# Editing a minibinder against Darcynin 1

The starting design is a 72-residue minibinder that lays a four-stranded sheet across a helical stretch of the bacterial protein Darcynin 1, with its last strand reaching a strand of the target.

Target sequence: MSDRPRLIAVVTLQVHPAWLALTRAERSARVAALAPVLARYPDVRVRWCDADALGRGYTDFALCEFDDLLRYHSLWEELRDTPLFTTPYMELRDALLGIEDGYRHHESQRREA

Starting design: MSEKMLEALRELAKELGLDDPQIFIVPYPGDRYAVAFMEEREREDGSPYLIIKTVTRNDDGSLEVRDYEISL

Here is the predicted structure of the unmutated complex.
Amino acid sequence: MSDRPRLIAVVTLQVHPAWLALTRAERSARVAALAPVLARYPDVRVRWCDADALGRGYTDFALCEFDDLLRYHSLWEELRDTPLFTTPYMELRDALLGIEDGYRHHESQRREA
Amino acid sequence: MSEKMLEALRELAKELGLDDPQIFIVPYPGDRYAVAFMEEREREDGSPYLIIKTVTRNDDGSLEVRDYEISL
């Protein structure tokens, strides 16, 4: 396999008011439905983070680490098809993409060239 | 699911630090599968979250574990 730098995505998520009206058990069920999807994509590492926004309510984001853009894309296509997003209780707003340690990768290429 | 397999999964869950998780079996092509464990937890401030741990088998036979924490 080629030696590829790791890709990072910050996927921003907006909680909808309908989510807040759910019981704890109902919210747990919607989150639990993500588990089989996540299990299919162990090569896309996801860290789900709570975020507060002053004056804007609550925002979450997912920090994703991967080396295959198509696997990352497929993961999010499947996640968006779960009840959490289709109802919706949560909305995918944006994704900010970057390359981890881009400077070190550039430095390595200069030395090897 | 055999009783022997279920007991092995419960032992794995304990090794992963889980007490009484819900267990999902996720099929893969080629007679493989992944396992997802889920358990509700509370943060220090009492707010609930779901911990999800997934276990997949790599082509070389090794296991890969991923952790996810999602606020409820």

At the centre, binder residues Val26, Ala36, Met38, Leu50, Ile52 and Thr54 cover a nonpolar patch formed by target Val31, Ala32, Ala35, Pro36 and Ala39. At one end, binder Glu40 and Glu42 form salt bridges with target Arg24; at the other, binder Thr56 and Arg66 meet target Pro42.

All structures and effects on binding are computed, not measured. Each step edits the best binder so far, called the template.

## Step 1: Leu50 and Thr56

With lysine in place of Leu50 and serine in place of Thr56, predicted binding is much weaker. In the template, these third-strand residues touch target Val31 and Ala32, and Pro42, respectively. The variant cannot be placed reliably. A charge on the nonpolar patch is plausibly costly, but the two effects are not separated.

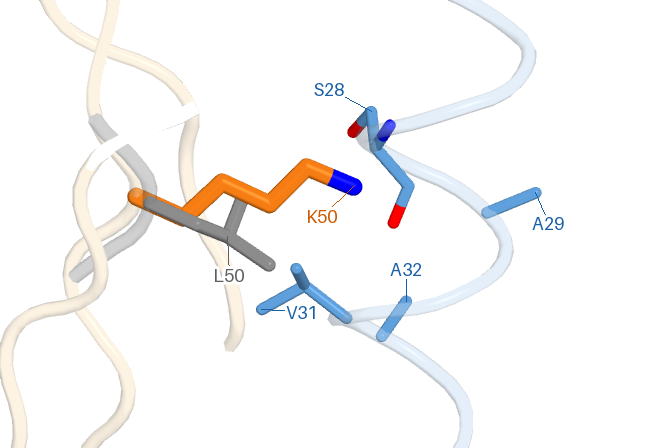
Lysine (orange) in place of Leu50 (gray), overlaid on the template pose, with target Val31 and Ala32 (blue). In every panel, a dashed line is a polar contact in that particular model; some don't hold up in repeat predictions, and the text doesn't count them.

## Step 2: Thr56 and Glu69

Serine in place of Thr56 and aspartate in place of Glu69 make predicted binding far weaker. Serine, lacking threonine's methyl group, only grazes target Pro42, while position 69 stays marginal to target Trp48. The binder shifts, losing contacts with target Arg40 and Ala35. Both serine variants fare badly, suggesting that the methyl helps seat the sheet.

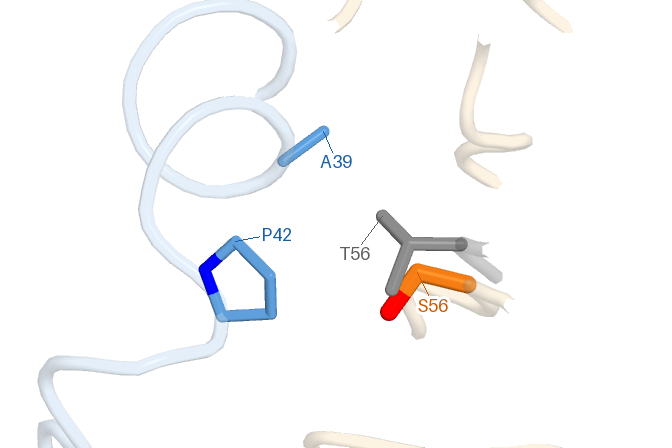
Serine in place of Thr56, with target Ala39 and Pro42.

## Step 3: Thr54 and Leu72

Alanine in place of Thr54 and glutamine in place of Leu72 sharply weaken predicted binding. The threonine rests on target Ala39, and the terminal leucine lies against target Arg27, Ser28 and Val31. No dependable pose emerges, perhaps because both edits remove nonpolar surface.

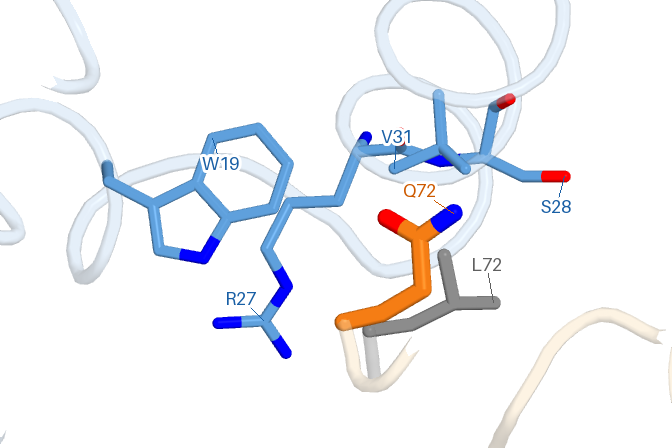
Glutamine in place of Leu72, overlaid on the template pose, with target Arg27, Ser28 and Val31.

## Step 4: Glu42 and Thr54

Tryptophan in place of Glu42, with valine in place of Thr54, gives weaker predicted binding. Tryptophan gives up a salt bridge to target Arg24 and finds no lasting partner. Valine still touches target Ala39, but binder Val26 and Ala36 lose target Arg40 and Ala35, respectively. Either edit could be responsible.

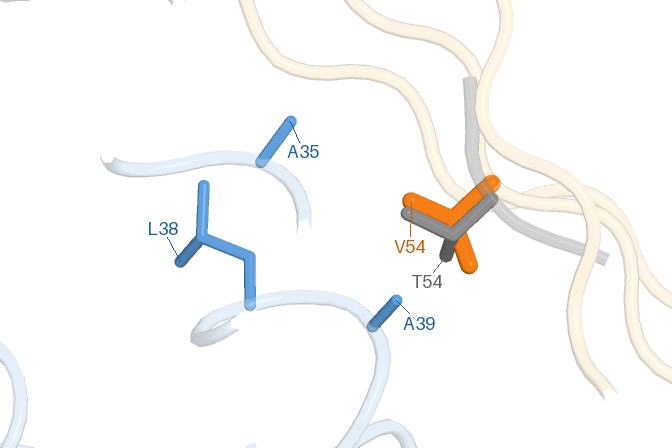
Valine in place of Thr54, with target Ala35, Leu38 and Ala39.

## Step 5: Tyr28 and Met38

With tryptophan in place of Tyr28 and glutamine in place of Met38, predicted binding falls steeply. The tyrosine lies against target Arg40 and hydrogen-bonds to the Ala39 backbone; the methionine covers target Ala32 and Ala35. The variant's placement is uncertain, so ring bulk and added polarity are only possible causes.

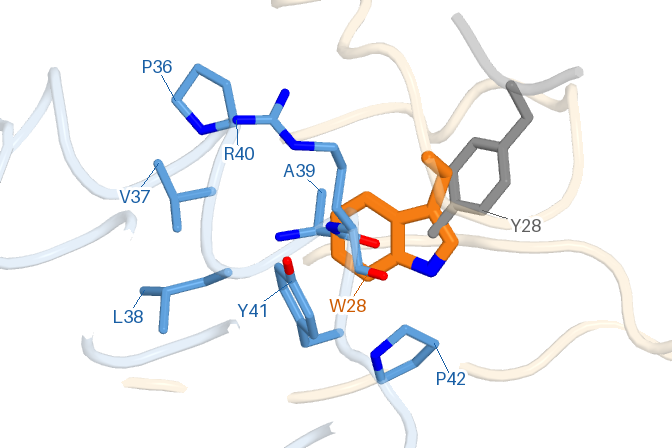
Tryptophan in place of Tyr28, overlaid on the template pose, with target Ala39, Arg40 and Pro42.

## Step 6: Glu40 and Arg66

Leucine in place of Glu40 and alanine in place of Arg66 leave predicted binding much weaker. In the template, the glutamate bonds with target Arg24 and Ser28, and the arginine with the backbone of target Pro42. Removing polar groups from both ends together may explain why no convincing complex is modelled.

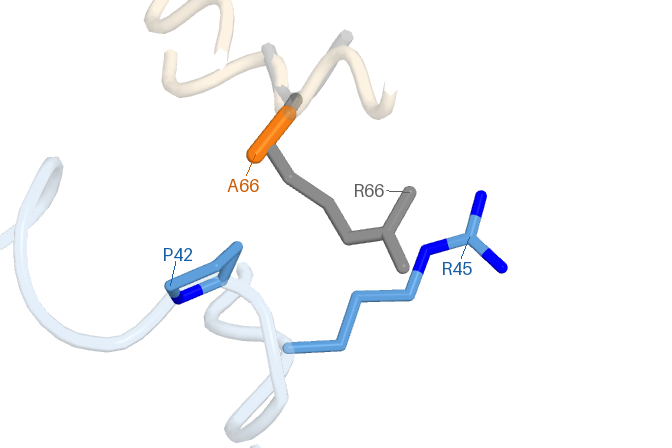
Alanine in place of Arg66, overlaid on the template pose, with target Pro42 and Arg45.

## Step 7: Ala36 and Arg66

Methionine in place of Ala36 and phenylalanine in place of Arg66 greatly weaken predicted binding, leaving the pose unresolved. Binder Ala36 faces target Ala35, probably with little room for a long side chain. A phenyl ring also cannot supply arginine's hydrogen bond to the target backbone.

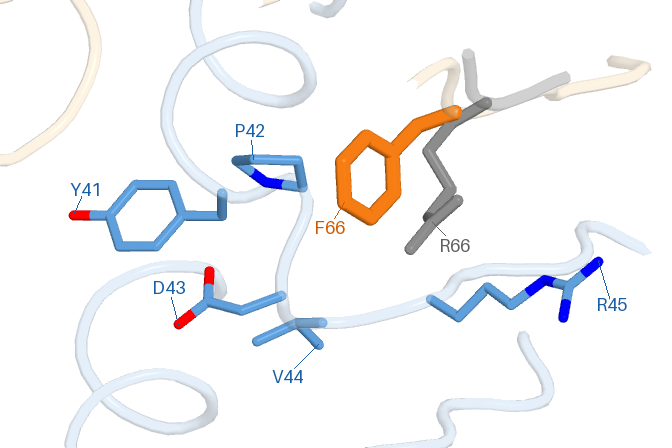
Phenylalanine in place of Arg66, overlaid on the template pose, with target Pro42 and Arg45.

## Step 8: Phe24 and Leu50

With tyrosine in place of Phe24 and valine in place of Leu50, predicted binding is stronger. Where phenylalanine only brushes target Ala32, tyrosine settles on Ala35. Valine keeps target Val31 but releases Ala32, and binder Tyr28 and Met38 gain target Pro42 and Ser28, respectively. The shorter side chain may let the sheet sit closer. Both edits enter the template.

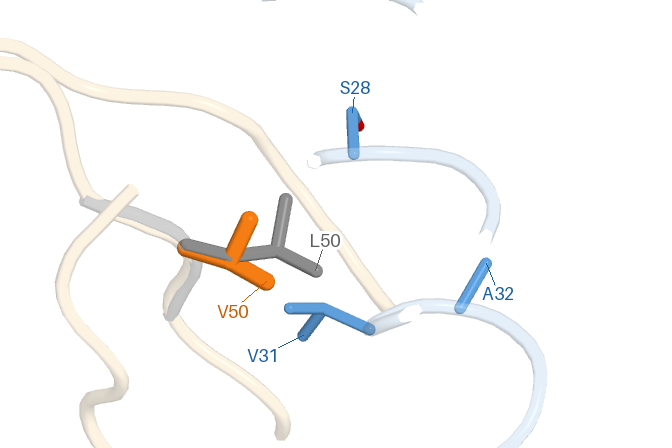
Valine in place of Leu50, with target Ser28, Val31 and Ala32.

## Step 9: Tyr28 and Glu69

Lysine in place of Tyr28 and alanine in place of Glu69 leave predicted binding about the same. Lysine loses the ring's contacts with target Arg40 and Pro42, while position 69 still hardly reaches target Trp48. The contacts do not explain why this loss is tolerated. Neither edit is kept.

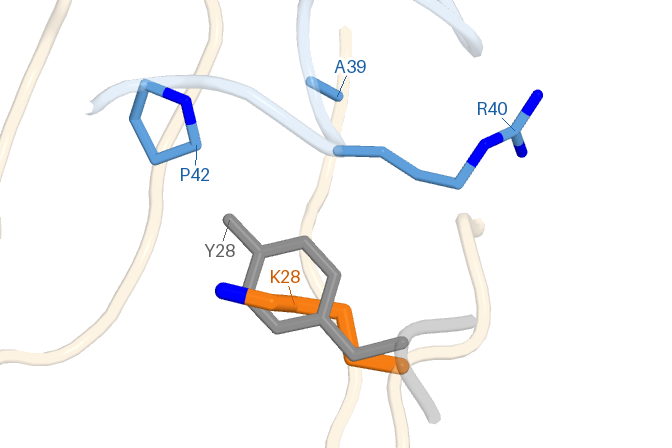
Lysine in place of Tyr28, with target Ala39, Arg40 and Pro42.

## Step 10: Glu11 and Met38

Lysine in place of Glu11 and threonine in place of Met38 strengthen predicted binding. Position 11, in the binder's helix, has no persistent target contact either way. Threonine keeps target Ala32 and releases Ser28, which binder Val50 now touches, while binder Tyr24 gains target Pro36. A compact, strand-favoring residue may fit better here, though lysine could contribute indirectly. Both edits are carried forward.

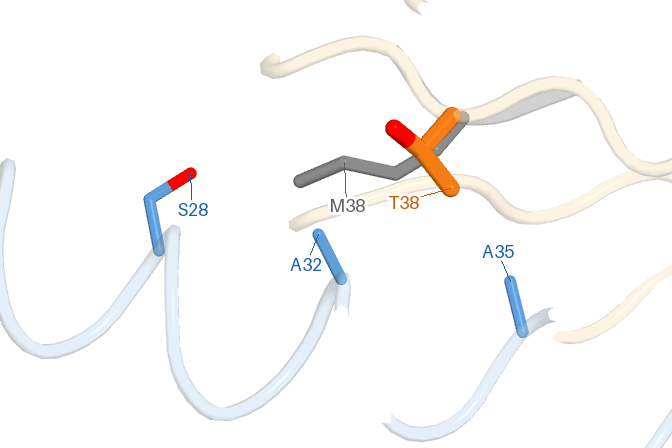
Threonine in place of Met38, with target Ser28, Ala32 and Ala35.

## Step 11: Thr38 and Glu40

With alanine in place of Thr38 and serine in place of Glu40, predicted binding is essentially unchanged. Alanine still meets target Ala32. Serine retains the hydrogen bond to target Ser28 but not the Arg24 salt bridge. New contacts, including a hydrogen bond from binder Tyr24 to the backbone of target Ala32, may compensate. The template stands.

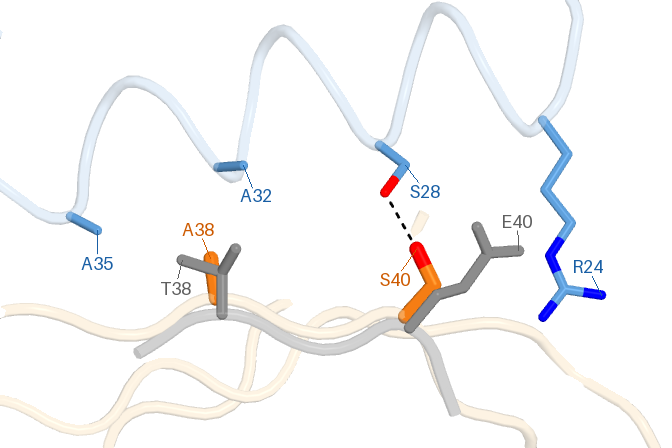
Serine in place of Glu40 and alanine in place of Thr38, with target Arg24, Ser28 and Ala32.

## Step 12: Ile52 and Leu72

Tyrosine in place of Ile52 and asparagine in place of Leu72 yield far weaker predicted binding, with no trustworthy pose. The isoleucine sits centrally on target Ala35, where a ring may be too bulky. Asparagine is probably a poor substitute for leucine against target Val31.

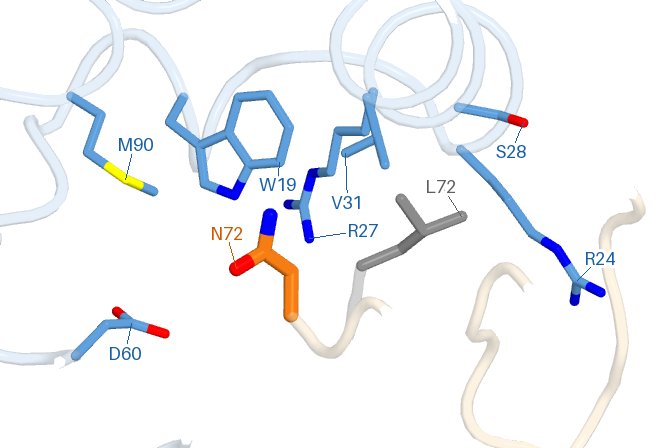
Asparagine in place of Leu72, overlaid on the template pose, with target Arg27, Ser28 and Val31.

## Step 13: Pro48 and Leu72

Aspartate in place of both Pro48 and Leu72 weakens predicted binding. Asp48 gains a salt bridge to target Arg24, but binder Glu42 loses its own. Asp72 hydrogen-bonds to target Ser28 while abandoning Val31, and binder Tyr24 leaves target Ala35. The new polar bonds apparently do not repay these losses.

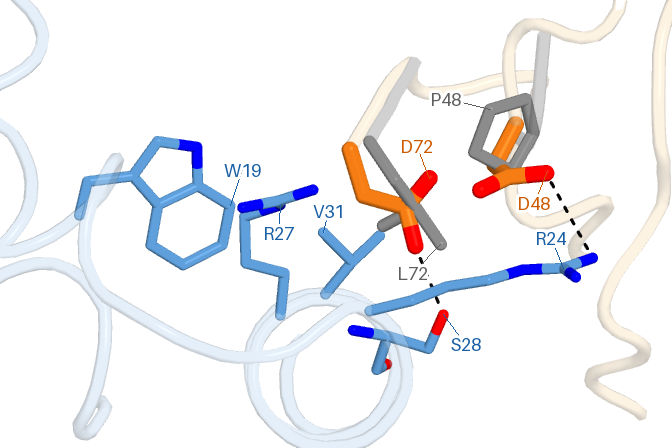
Aspartate in place of Leu72 and Pro48, with target Arg24, Arg27, Ser28 and Val31.

## Step 14: Val50 and Arg66

With threonine in place of Val50 and asparagine in place of Arg66, predicted binding is weaker. Threonine keeps target Val31 but loses Ser28, and asparagine preserves the hydrogen bond to target Pro42. Binder Leu72 trades target Arg27 and Ser28 for Trp19 and Trp48, losing a backbone hydrogen bond, which may account for the decline.

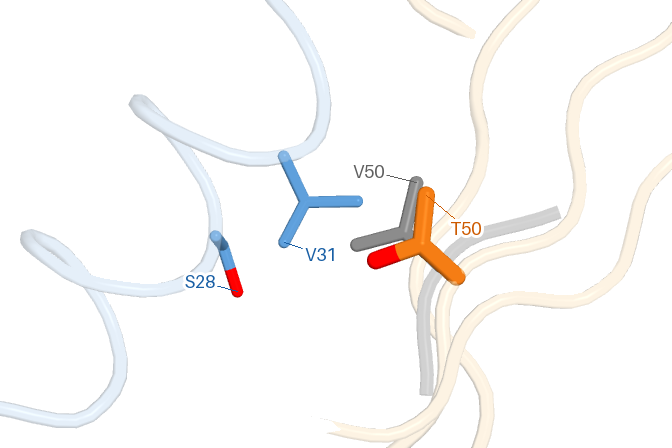
Threonine in place of Val50, with target Ser28 and Val31.

## Step 15: Glu42 and Asp67

Arginine in place of Glu42 and asparagine in place of Asp67 make little difference to predicted binding. Position 67 remains peripheral to target Val46. Arginine replaces a salt bridge with a like charge near target Arg24, perhaps tolerated because binder Glu40 still pairs with that residue. Neither edit is adopted.

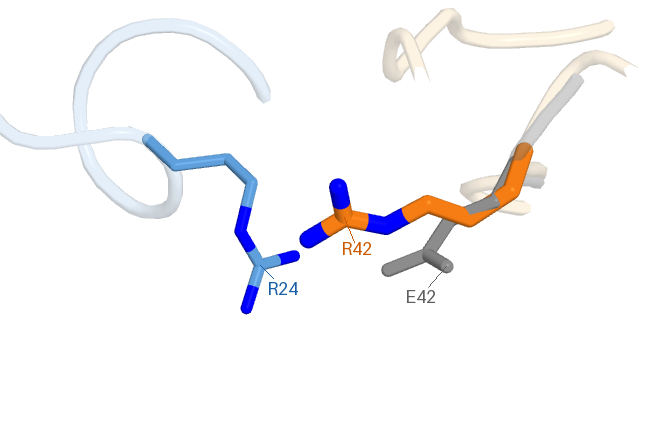
Arginine in place of Glu42, with target Arg24.

## Step 16: Tyr24 and Glu40

With phenylalanine in place of Tyr24 and serine in place of Glu40, predicted binding holds about level. Phenylalanine covers target Ala35 and Pro36 as tyrosine does and adds Ala32, suggesting that the ring matters more than its hydroxyl. Serine again keeps target Ser28 and loses Arg24. The template is unchanged.

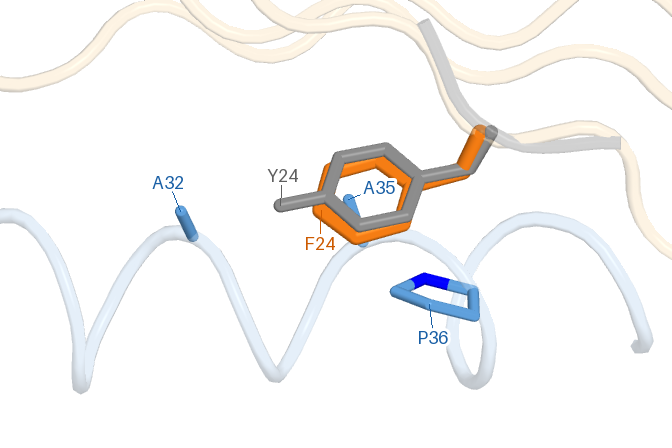
Phenylalanine in place of Tyr24, with target Ala32, Ala35 and Pro36.

## Step 17: Tyr24 and Leu72

Asparagine in place of Tyr24 and glycine in place of Leu72 make predicted binding much weaker. The edits remove the ring over target Ala35 and Pro36 and the side chain against target Val31. The binder has no well-defined position, probably reflecting this lost nonpolar contact.

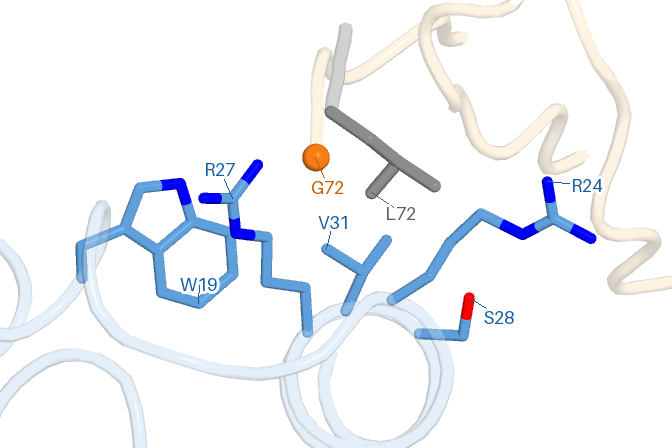
Glycine in place of Leu72, with target Arg27, Ser28 and Val31.

## Step 18: Thr54 and Ile70

With leucine in place of Thr54 and tyrosine in place of Ile70, predicted binding is far weaker. Leucine retains target Leu38 and Ala39, while tyrosine adds target Leu34 to Val31 and Trp48. Binder Glu69 even gains a backbone hydrogen bond to target Trp48. However, binder Tyr24 loses target Ala35 and Pro36, and binder Val26 loses target Arg40, so the added bulk may lift the first strand away.

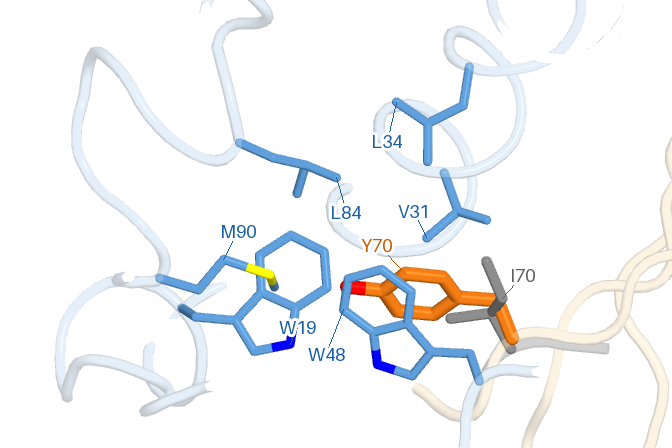
Tyrosine in place of Ile70, with target Val31, Leu34 and Trp48.

## Step 19: Tyr28 and Arg41

Phenylalanine in place of Tyr28 and lysine in place of Arg41 leave predicted binding much as before. The ring still meets target Arg40 and Pro42 without its hydroxyl, and position 41 loses only a glancing contact with target Arg24. Neither edit is retained.

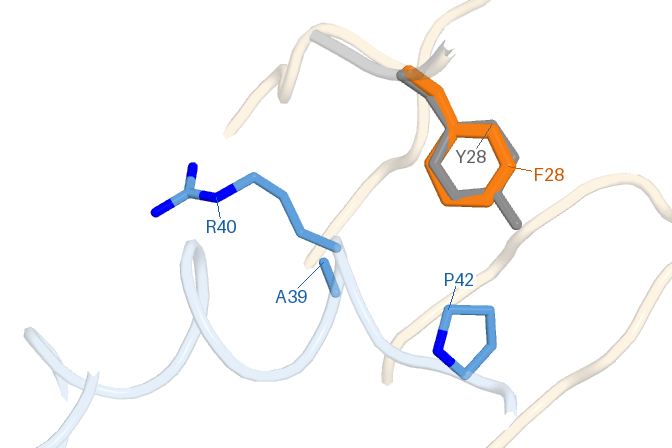
Phenylalanine in place of Tyr28, with target Ala39, Arg40 and Pro42.

## The final design

The best design is the template from step 10, carrying Lys11, Tyr24, Thr38 and Val50. Its predicted binding is much stronger than the starting design's, and its interface is modelled with confidence.

Final sequence: MSEKMLEALRKLAKELGLDDPQIYIVPYPGDRYAVAFTEEREREDGSPYVIIKTVTRNDDGSLEVRDYEISL

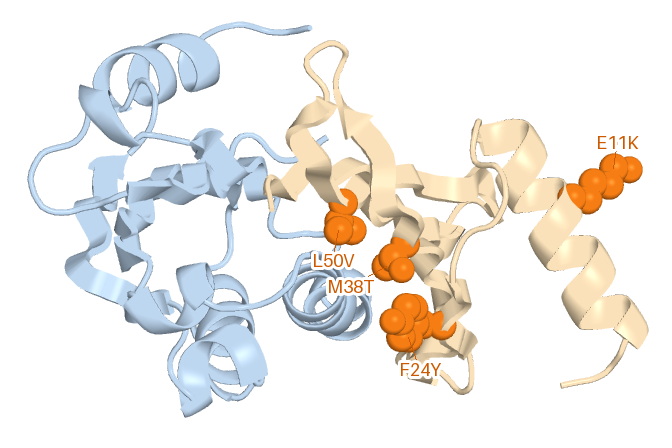
The final complex, with the target pale blue, the binder pale orange and side chains that differ from the start as orange spheres.

## What the target wants from a binder

The predictions favor a sheet of compact side chains over the target's alanine-rich helical face: binder Val26, Ala36, Thr38, Val50, Ile52 and Thr54. Around these they favor an aromatic ring at 24, threonine at 56, and Tyr68, Ile70 and Leu72 against nonpolar target residues, including Val31, Leu38 and Trp48.

At the edges, the favored designs hydrogen-bond from position 40 to target Ser28, from 66 to the target Pro42 backbone, from 71 to target Asp50 and from the backbone of 72 to target Arg27. One acid, at 40 or 42, appears sufficient for target Arg24, and position 28 accepts tyrosine, phenylalanine or lysine.

The predictions disfavor extra bulk at 36, 52, 54 or 70, polar residues at 50 or 72, glycine at 72, serine at 56 and loss of the ring at 24. Because every step pairs two edits, these preferences for individual positions remain inferences.